# Antibody substitutions against a Ricinus communis HMA domain

The target is an HMA domain-containing protein from Ricinus communis.

Target sequence: MDKVTLHIDGMACGGCAATVQKVLSGIEGVADAQVSHQTASAEITYDASKVQPATLASAVTQAGYPAK

Starting antibody Fv, with heavy (HC) and light (LC) chains each numbered sequentially: VH: EVQLVESGPALVKPTQTLTLTCSFSGFSLSASGVAASWIRQPPGKALEWLALILVLILINYITYSSSLKTRLTISKDTSKSQVVLTMTNMDPVDTATYYCARGVMLNGRIFDDLDLWGRGTLVTVSS VL: QPVLTQPPSASGTPGQRVTISCSGSSSNIGLDDVSWYQQVPGTAPKLLIYGNDKRPSGVPDRFSGSKSATSASLAISGLQSEDEADYYCAADENTKRLTLVFGGGTKLTVL

Here is the predicted structure of the unmutated complex.
Amino acid sequence: MDKVTLHIDGMACGGCAATVQKVLSGIEGVADAQVSHQTASAEITYDASKVQPATLASAVTQAGYPAK
Amino acid sequence: EVQLVESGPALVKPTQTLTLTCSFSGFSLSASGVAASWIRQPPGKALEWLALILVLILINYITYSSSLKTRLTISKDTSKSQVVLTMTNMDPVDTATYYCARGVMLNGRIFDDLDLWGRGTLVTVSS
Amino acid sequence: QPVLTQPPSASGTPGQRVTISCSGSSSNIGLDDVSWYQQVPGTAPKLLIYGNDKRPSGVPDRFSGSKSATSASLAISGLQSEDEADYYCAADENTKRLTLVFGGGTKLTVL
């Protein structure tokens, strides 16, 4: 399992962070996601054979929260 | 013509694995923001959601009922326009009508309403 | 046990207005939208209301939905005999992942 930290814009509150966490946690290949609106970041543990960080960032961006 | 059709009906023995296939026509499961769900209903009882697979650009978003998570696997086969549900260790209490249903993701929201349902398929678990 | 609580039954006479309640919590109905499904006996469920109060194409405007705090309501005005069915509310359980939950269902009888 690999780890990555994404920077995520537009999370104004804990509810936004919960939404981003739902998006990440349901992605095939993601084992764990911890999202903080205070730090504007997500710490993700994932299976690199199933998903890549760029794809995780794209999914969060598609949900309305620009990520990189 | 847009429709979903579940495989079956099925008769399964206790402890066996159930495999159900949902076949689509008239729309693409490959389109981003389109989801498939499985729901079951024991005779005379309430609807129970089981699993969802939602397409997000290059990946699938997959969730399961928390109480049944260890027994369920959902997958898709886009070349056959199908979604497959596998449920392990079947028990007589799992006897129900199983439905597949379509949902669509609205902008900024991953929870989708189930706007199109299959006819349902009866699964009986009996020795 | 369903997370969303509905009365097990409701009844009315033709032409009346009937309401069906759906009681949830601050973590589901309080944070997310409610949908309603109609199931005529022997048939698959059909989406009736989404986004708390919106109707899909083909659903008559005598069906309406509303939401307040931690509960939701389906109203049927001008009750007709074909409205005799089971009605289910649904919402996100609002866990770490999307987990749809249905209410226990309400059997509506048209007298």

All structures and effects described here come from computational prediction, not from measurement.

## 1. HC I59T / LC K96L

The first round combines HC I59T in CDR-H2 with LC K96L in CDR-L3, and predicted binding is weaker. Neither the variant nor the starting design is placed reliably on the target, so contacts cannot explain the difference. The starting design is the current lead.

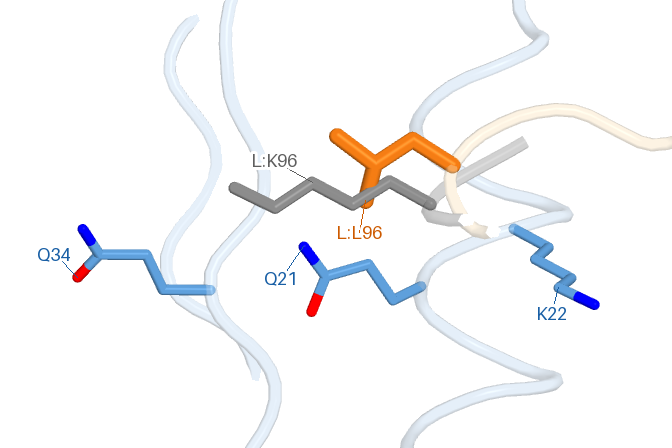
LC K96L near target Gln21, Lys22 and Gln34, with the old side chain gray, the new one orange and target residues blue. The close-ups each come from a single predicted structure, whose polar contacts are dashed; the text follows the consensus of the predictions, so the two can differ.

## 2. HC I59N / LC K96S

HC I59N / LC K96S is predicted to bind worse than the current lead. Small polar side chains replace a hydrophobic isoleucine and a charged lysine, and the binding mode stays uncertain.

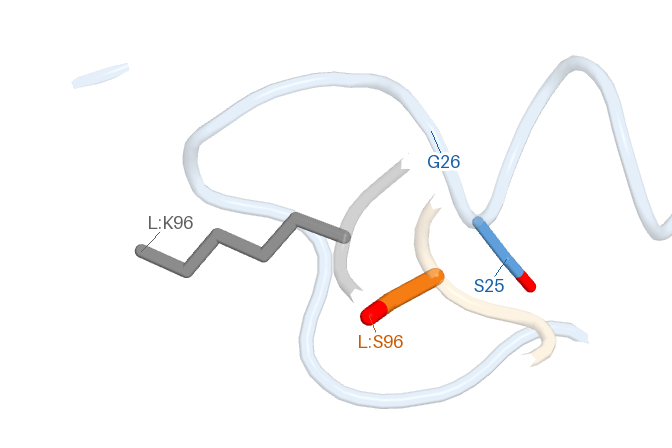
LC K96S near target Ser25 and Gly26, with the old binder laid onto the new pose.

## 3. HC L56I / HC Y61E

With HC L56I / HC Y61E, both in CDR-H2, predicted binding weakens. One substitution moves a side-chain branch closer to the backbone, and the other trades an aromatic ring for an acid. No dependable contacts show which matters.

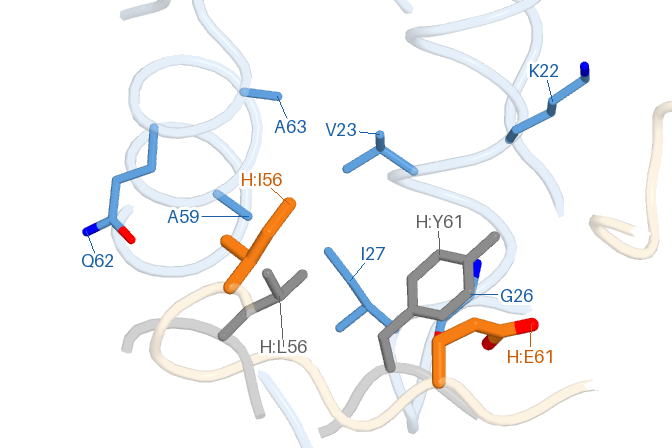
HC Y61E and HC L56I near target Lys22, Val23, Ile27, Ala59, Gln62 and Ala63.

## 4. HC L58I / HC Y61R

The CDR-H2 pair HC L58I / HC Y61R is predicted to bind worse. A positive charge now replaces HC Tyr61, alongside a conservative hydrophobic exchange, and the antibody still has no defined placement.

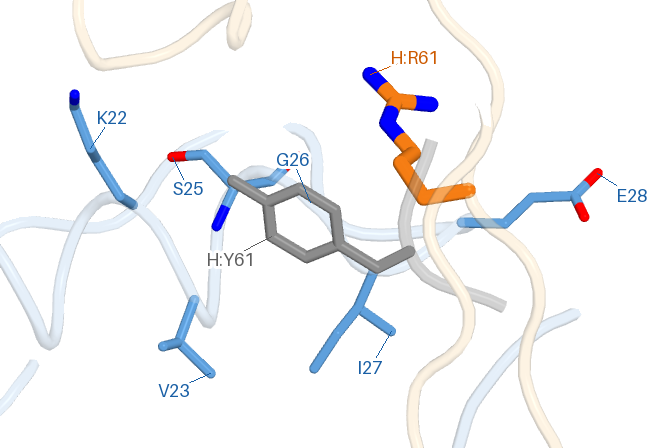
HC Y61R near target Lys22, Val23, Gly26, Ile27 and Glu28.

## 5. LC D92W / LC R97Y

LC D92W / LC R97Y gives weaker predicted binding. Bulky aromatics replace two charged residues in CDR-L3, but the modelled complex is too uncertain to supply a reason.

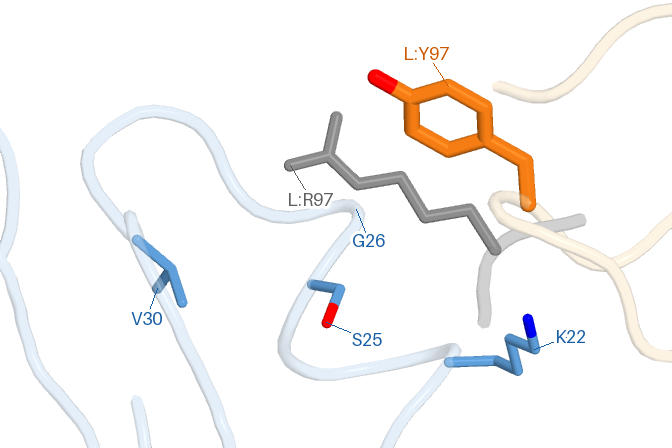
LC R97Y near target Lys22, Ser25, Gly26 and Val30.

## 6. HC I59E / LC K96Y

For HC I59E / LC K96Y, predicted binding is weaker. Adding an acid to CDR-H2 while exchanging a CDR-L3 lysine for an aromatic leaves the interface unresolved.

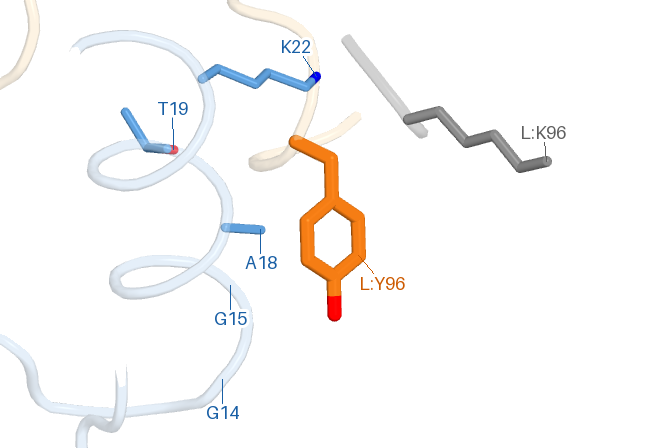
LC K96Y near target Gly15, Ala18, Thr19 and Lys22, with the old binder laid onto the new pose.

## 7. HC Y61D / LC R97I

HC Y61D / LC R97I is predicted to bind worse. The variant carries a short acid in CDR-H2 and a branched hydrophobic residue in CDR-L3, neither with contacts that can be trusted.

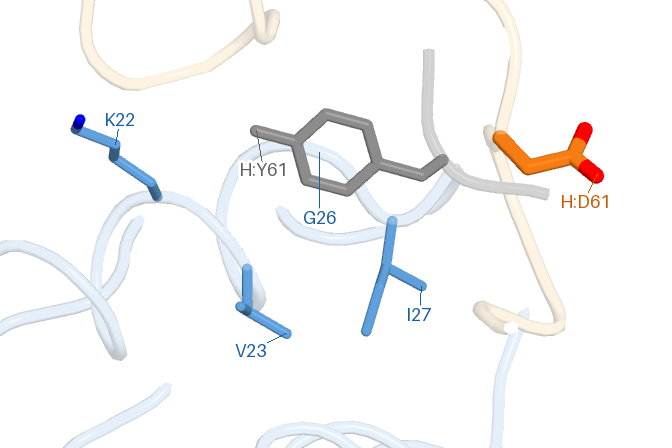
HC Y61D near target Lys22, Val23, Gly26 and Ile27.

## 8. HC S32T / HC Y61E

Combining HC S32T with HC Y61E weakens predicted binding. The glutamate from round 3 is here paired with an extra methyl group in CDR-H1, and the pose again remains unsettled.

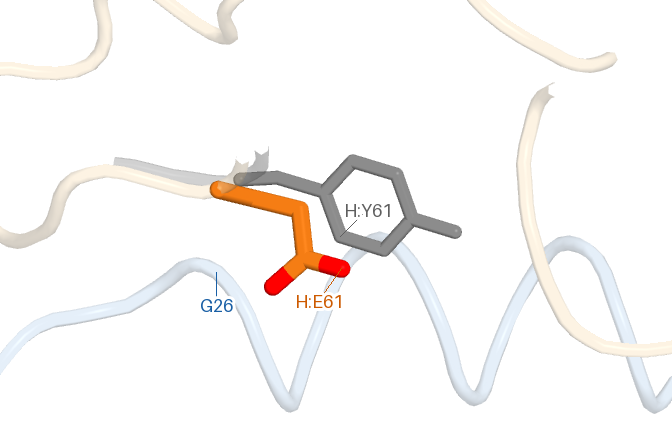
HC Y61E near target Gly26, with the old binder laid onto the new pose.

## 9. HC Y61H / LC R97Y

HC Y61H / LC R97Y is predicted to bind worse, with no reliable interface to examine. Histidine keeps a ring at HC 61, though a smaller, more polar one. Every replacement of HC Tyr61 so far accompanies a decline, but always alongside another substitution.

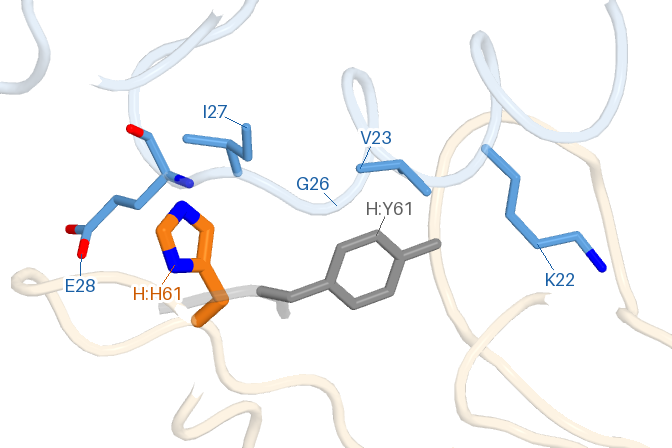
HC Y61H near target Lys22, Val23, Gly26, Ile27 and Glu28.

## 10. LC N94D / LC R97N

LC N94D / LC R97N leaves predicted binding about the same. Contacts can now be assigned, but they are faint: LC Asp94 grazes target Lys22, and LC Asn97 brushes Lys22 and Gly26. Making CDR-L3 less positive might suit a target lysine, yet no salt bridge forms at either position. The current lead is unchanged.

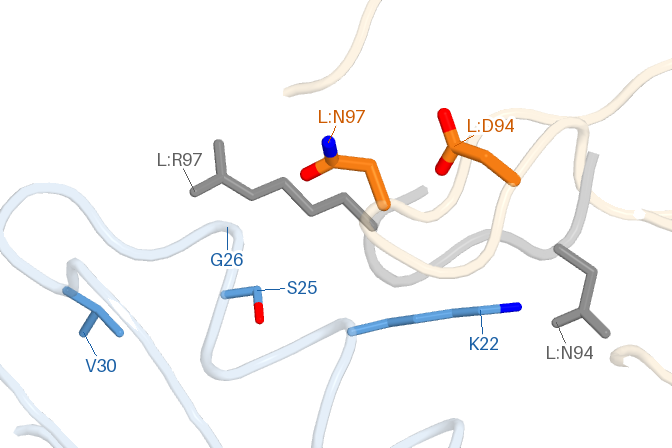
LC R97N and LC N94D near target Lys22, Ser25, Gly26 and Val30.

## 11. HC I59R / LC K96Q

Predicted binding is weaker with HC I59R / LC K96Q. A positive charge effectively moves from CDR-L3 to CDR-H2, and the placement is ambiguous. None of the four combinations tried at these positions displaces the starting design.

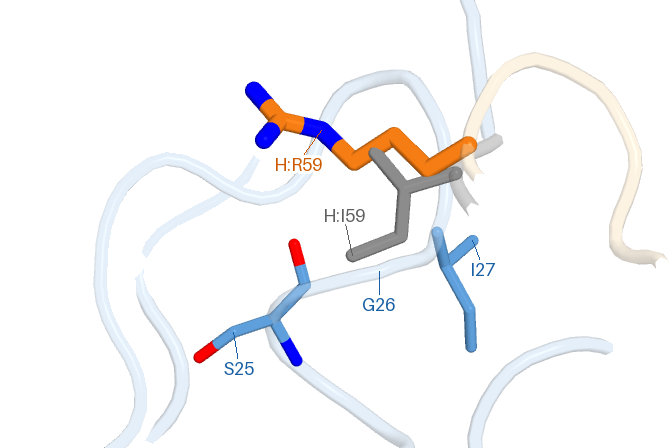
HC I59R near target Ser25, Gly26 and Ile27, with the old binder laid onto the new pose.

## 12. HC M105R / LC R97G

HC M105R / LC R97G is predicted to bind better and becomes the current lead. Where the starting design has no settled pose, HC Arg105 in CDR-H3 now lies against target Ala63 and hydrogen bonds to its backbone. The backbone of LC Gly97 hydrogen bonds to target Ser25.

Arginine is a long hydrogen-bond donor, well suited to carbonyls exposed at the end of a helix. Glycine may let CDR-L3 approach the other target helix more closely than larger residues allow. Either substitution, or both, could account for the gain.

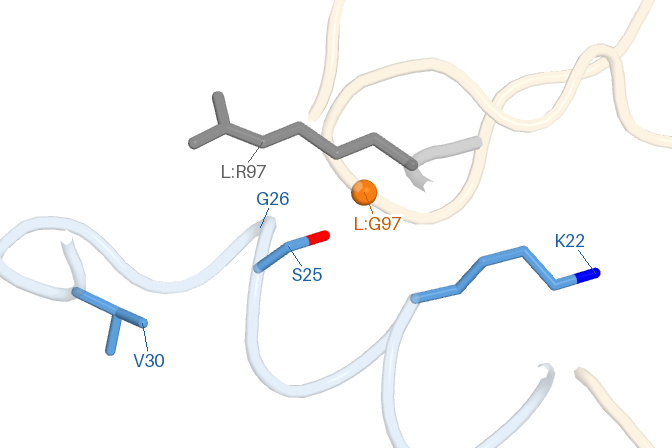
LC R97G near target Lys22, Ser25, Gly26 and Val30.

## 13. HC L56F / LC D92T

With HC L56F / LC D92T, predicted binding is weaker than in the current lead. In the lead, HC Leu56 rests on target Ala59 and Gln62, while LC Asp92 packs against target Lys22 and forms a salt bridge with it. The variant loses its defined pose. Threonine cannot supply the negative charge, and phenylalanine may be too large for the leucine's place, but the effects cannot be separated.

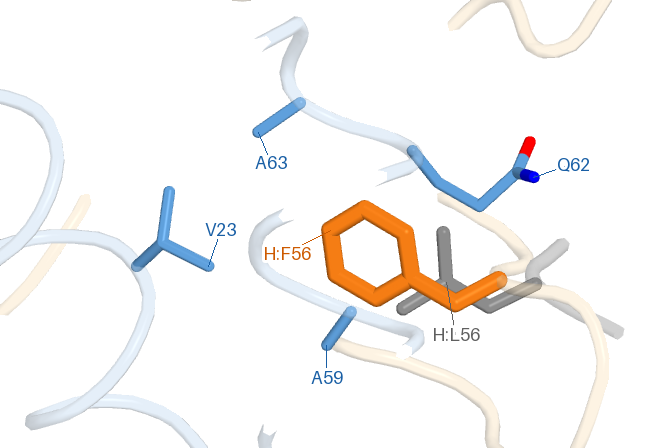
HC L56F near target Val23, Ala59, Gln62 and Ala63.

## 14. HC I57T / LC T95R

HC I57T / LC T95R strengthens predicted binding, and both substitutions are carried forward. In CDR-H2, HC Ile57 packs against target Gln62 and hydrogen bonds to it through the backbone. Threonine keeps that bond and replaces the packing with a side-chain hydrogen bond, a plausible match for the glutamine amide.

In CDR-L3, LC Thr95 only skims target Ser25, whereas the longer arginine reaches lightly across Ala18, Gln21, Lys22 and Ser25. LC Lys96 stops packing on target Ser25, and LC Gly97 trades its bond to that serine for one to the Lys22 backbone. The gain may come from either substitution or from this rearrangement.

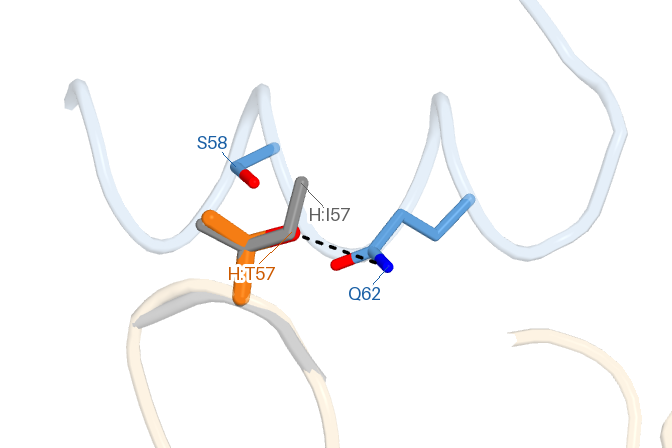
HC I57T near target Ser58 and Gln62.

## 15. HC F111I / LC D32N

The variant HC F111I / LC D32N is predicted to bind better and takes over as the current lead. HC 111 in CDR-H3 stays marginal, its light contact shifting from target Gln62 to Ala63. In CDR-L1, asparagine hydrogen bonds to target Lys22 in place of the aspartate's salt bridge.

These local changes do not obviously explain the gain. Elsewhere, HC Ser32 gains a hydrogen bond to the target Thr61 backbone, HC Gly33 bonds backbone to backbone with target Gln62, and HC Leu54 packs on target Ala63. Bonds from HC Tyr61 to target Val23 and from LC Gly97 to target Lys22 disappear. The heavy chain may be seating more closely against the Gln62 helix.

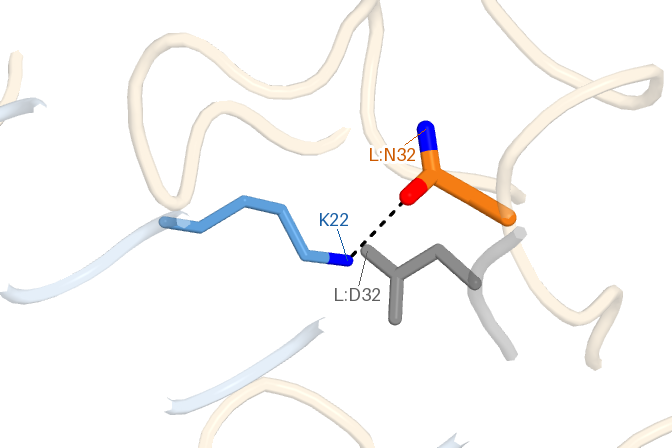
LC D32N near target Lys22.

## 16. HC S32H / HC T57L

HC S32H / HC T57L is predicted to bind much worse. Histidine lies against target Thr61 and Gln62 but lacks the serine's hydrogen bond to the Thr61 backbone. HC Thr57, which in the current lead only grazes target Ser58, becomes a leucine with no persistent contact. The lost bond and added bulk at HC 32 are a plausible cause, although the leucine could also alter CDR-H2.

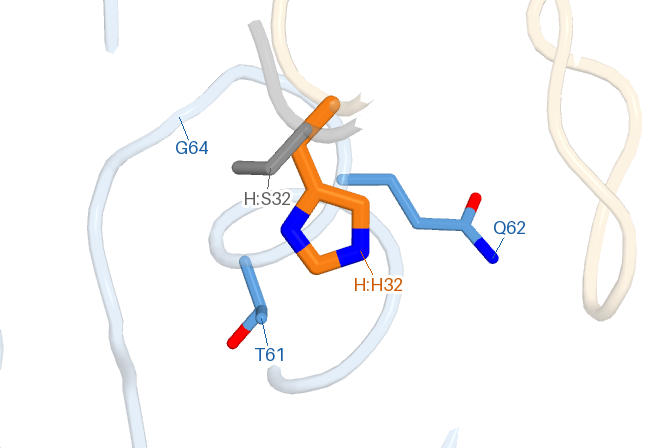
HC S32H near target Thr61, Gln62 and Gly64.

## 17. LC D92Y / LC G97L

With LC D92Y / LC G97L, predicted binding is far weaker. Tyrosine removes the charge that pairs LC Asp92 with target Lys22, and leucine adds bulk where LC Gly97 lightly touches that same lysine. The variant can no longer be placed reliably. Lost charge pairing and crowding are both possible explanations.

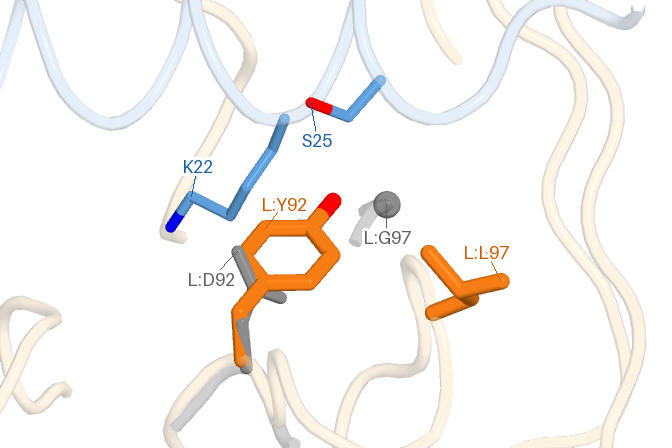
LC G97L and LC D92Y near target Lys22 and Ser25, with the variant laid onto the earlier design's pose.

## The best design and what the target favors

The best design is the round 15 lead, carrying HC I57T / M105R / F111I and LC D32N / T95R / R97G. It is predicted to bind far better than the starting design, with a confidently modelled interface.

Final sequences: VH: EVQLVESGPALVKPTQTLTLTCSFSGFSLSASGVAASWIRQPPGKALEWLALILVLTLINYITYSSSLKTRLTISKDTSKSQVVLTMTNMDPVDTATYYCARGVRLNGRIIDDLDLWGRGTLVTVSS VL: QPVLTQPPSASGTPGQRVTISCSGSSSNIGLNDVSWYQQVPGTAPKLLIYGNDKRPSGVPDRFSGSKSATSASLAISGLQSEDEADYYCAADENRKGLTLVFGGGTKLTVL

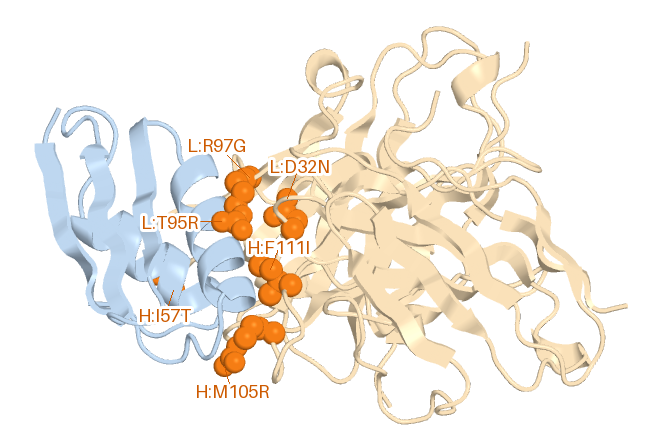
The final complex, with the target pale blue, the binder pale orange and side chains that differ from the start as orange spheres.

The predictions favor a binder that spans two target helices. On one, target Lys22 is met by an acid at LC Asp92, a neutral hydrogen-bonding partner at LC Asn32 and hydrophobic packing from LC Leu98. The long LC Arg95 side chain lies along target Ala18, Gln21 and Lys22 and hydrogen bonds to Gln21. The aromatic HC Tyr61 covers target Val23, Gly26 and Ile27 and bonds to the Lys22 backbone. HC Ile110 packs on target Thr19, and LC Lys96 bonds backbone to backbone with target Gly26.

On the other helix, aliphatic HC Leu54, Leu56 and Ile59 together cover target Thr55, Ala59, Gln62 and Ala63. Small residues at HC Ser30, Ser32 and Gly33 hydrogen bond with target Thr61 and Gln62. Just beyond, a long donor, HC Arg105, reaches the target Gly64 backbone and packs on Tyr65.

The predictions disfavor removing the acid at LC 92, adding bulk at LC 97, HC 32 or HC 56, putting charged or more polar residues at HC 59 or HC 61, and replacing LC Lys96. These preferences are inferences, since every round changes two residues and most early variants lack a reliable pose.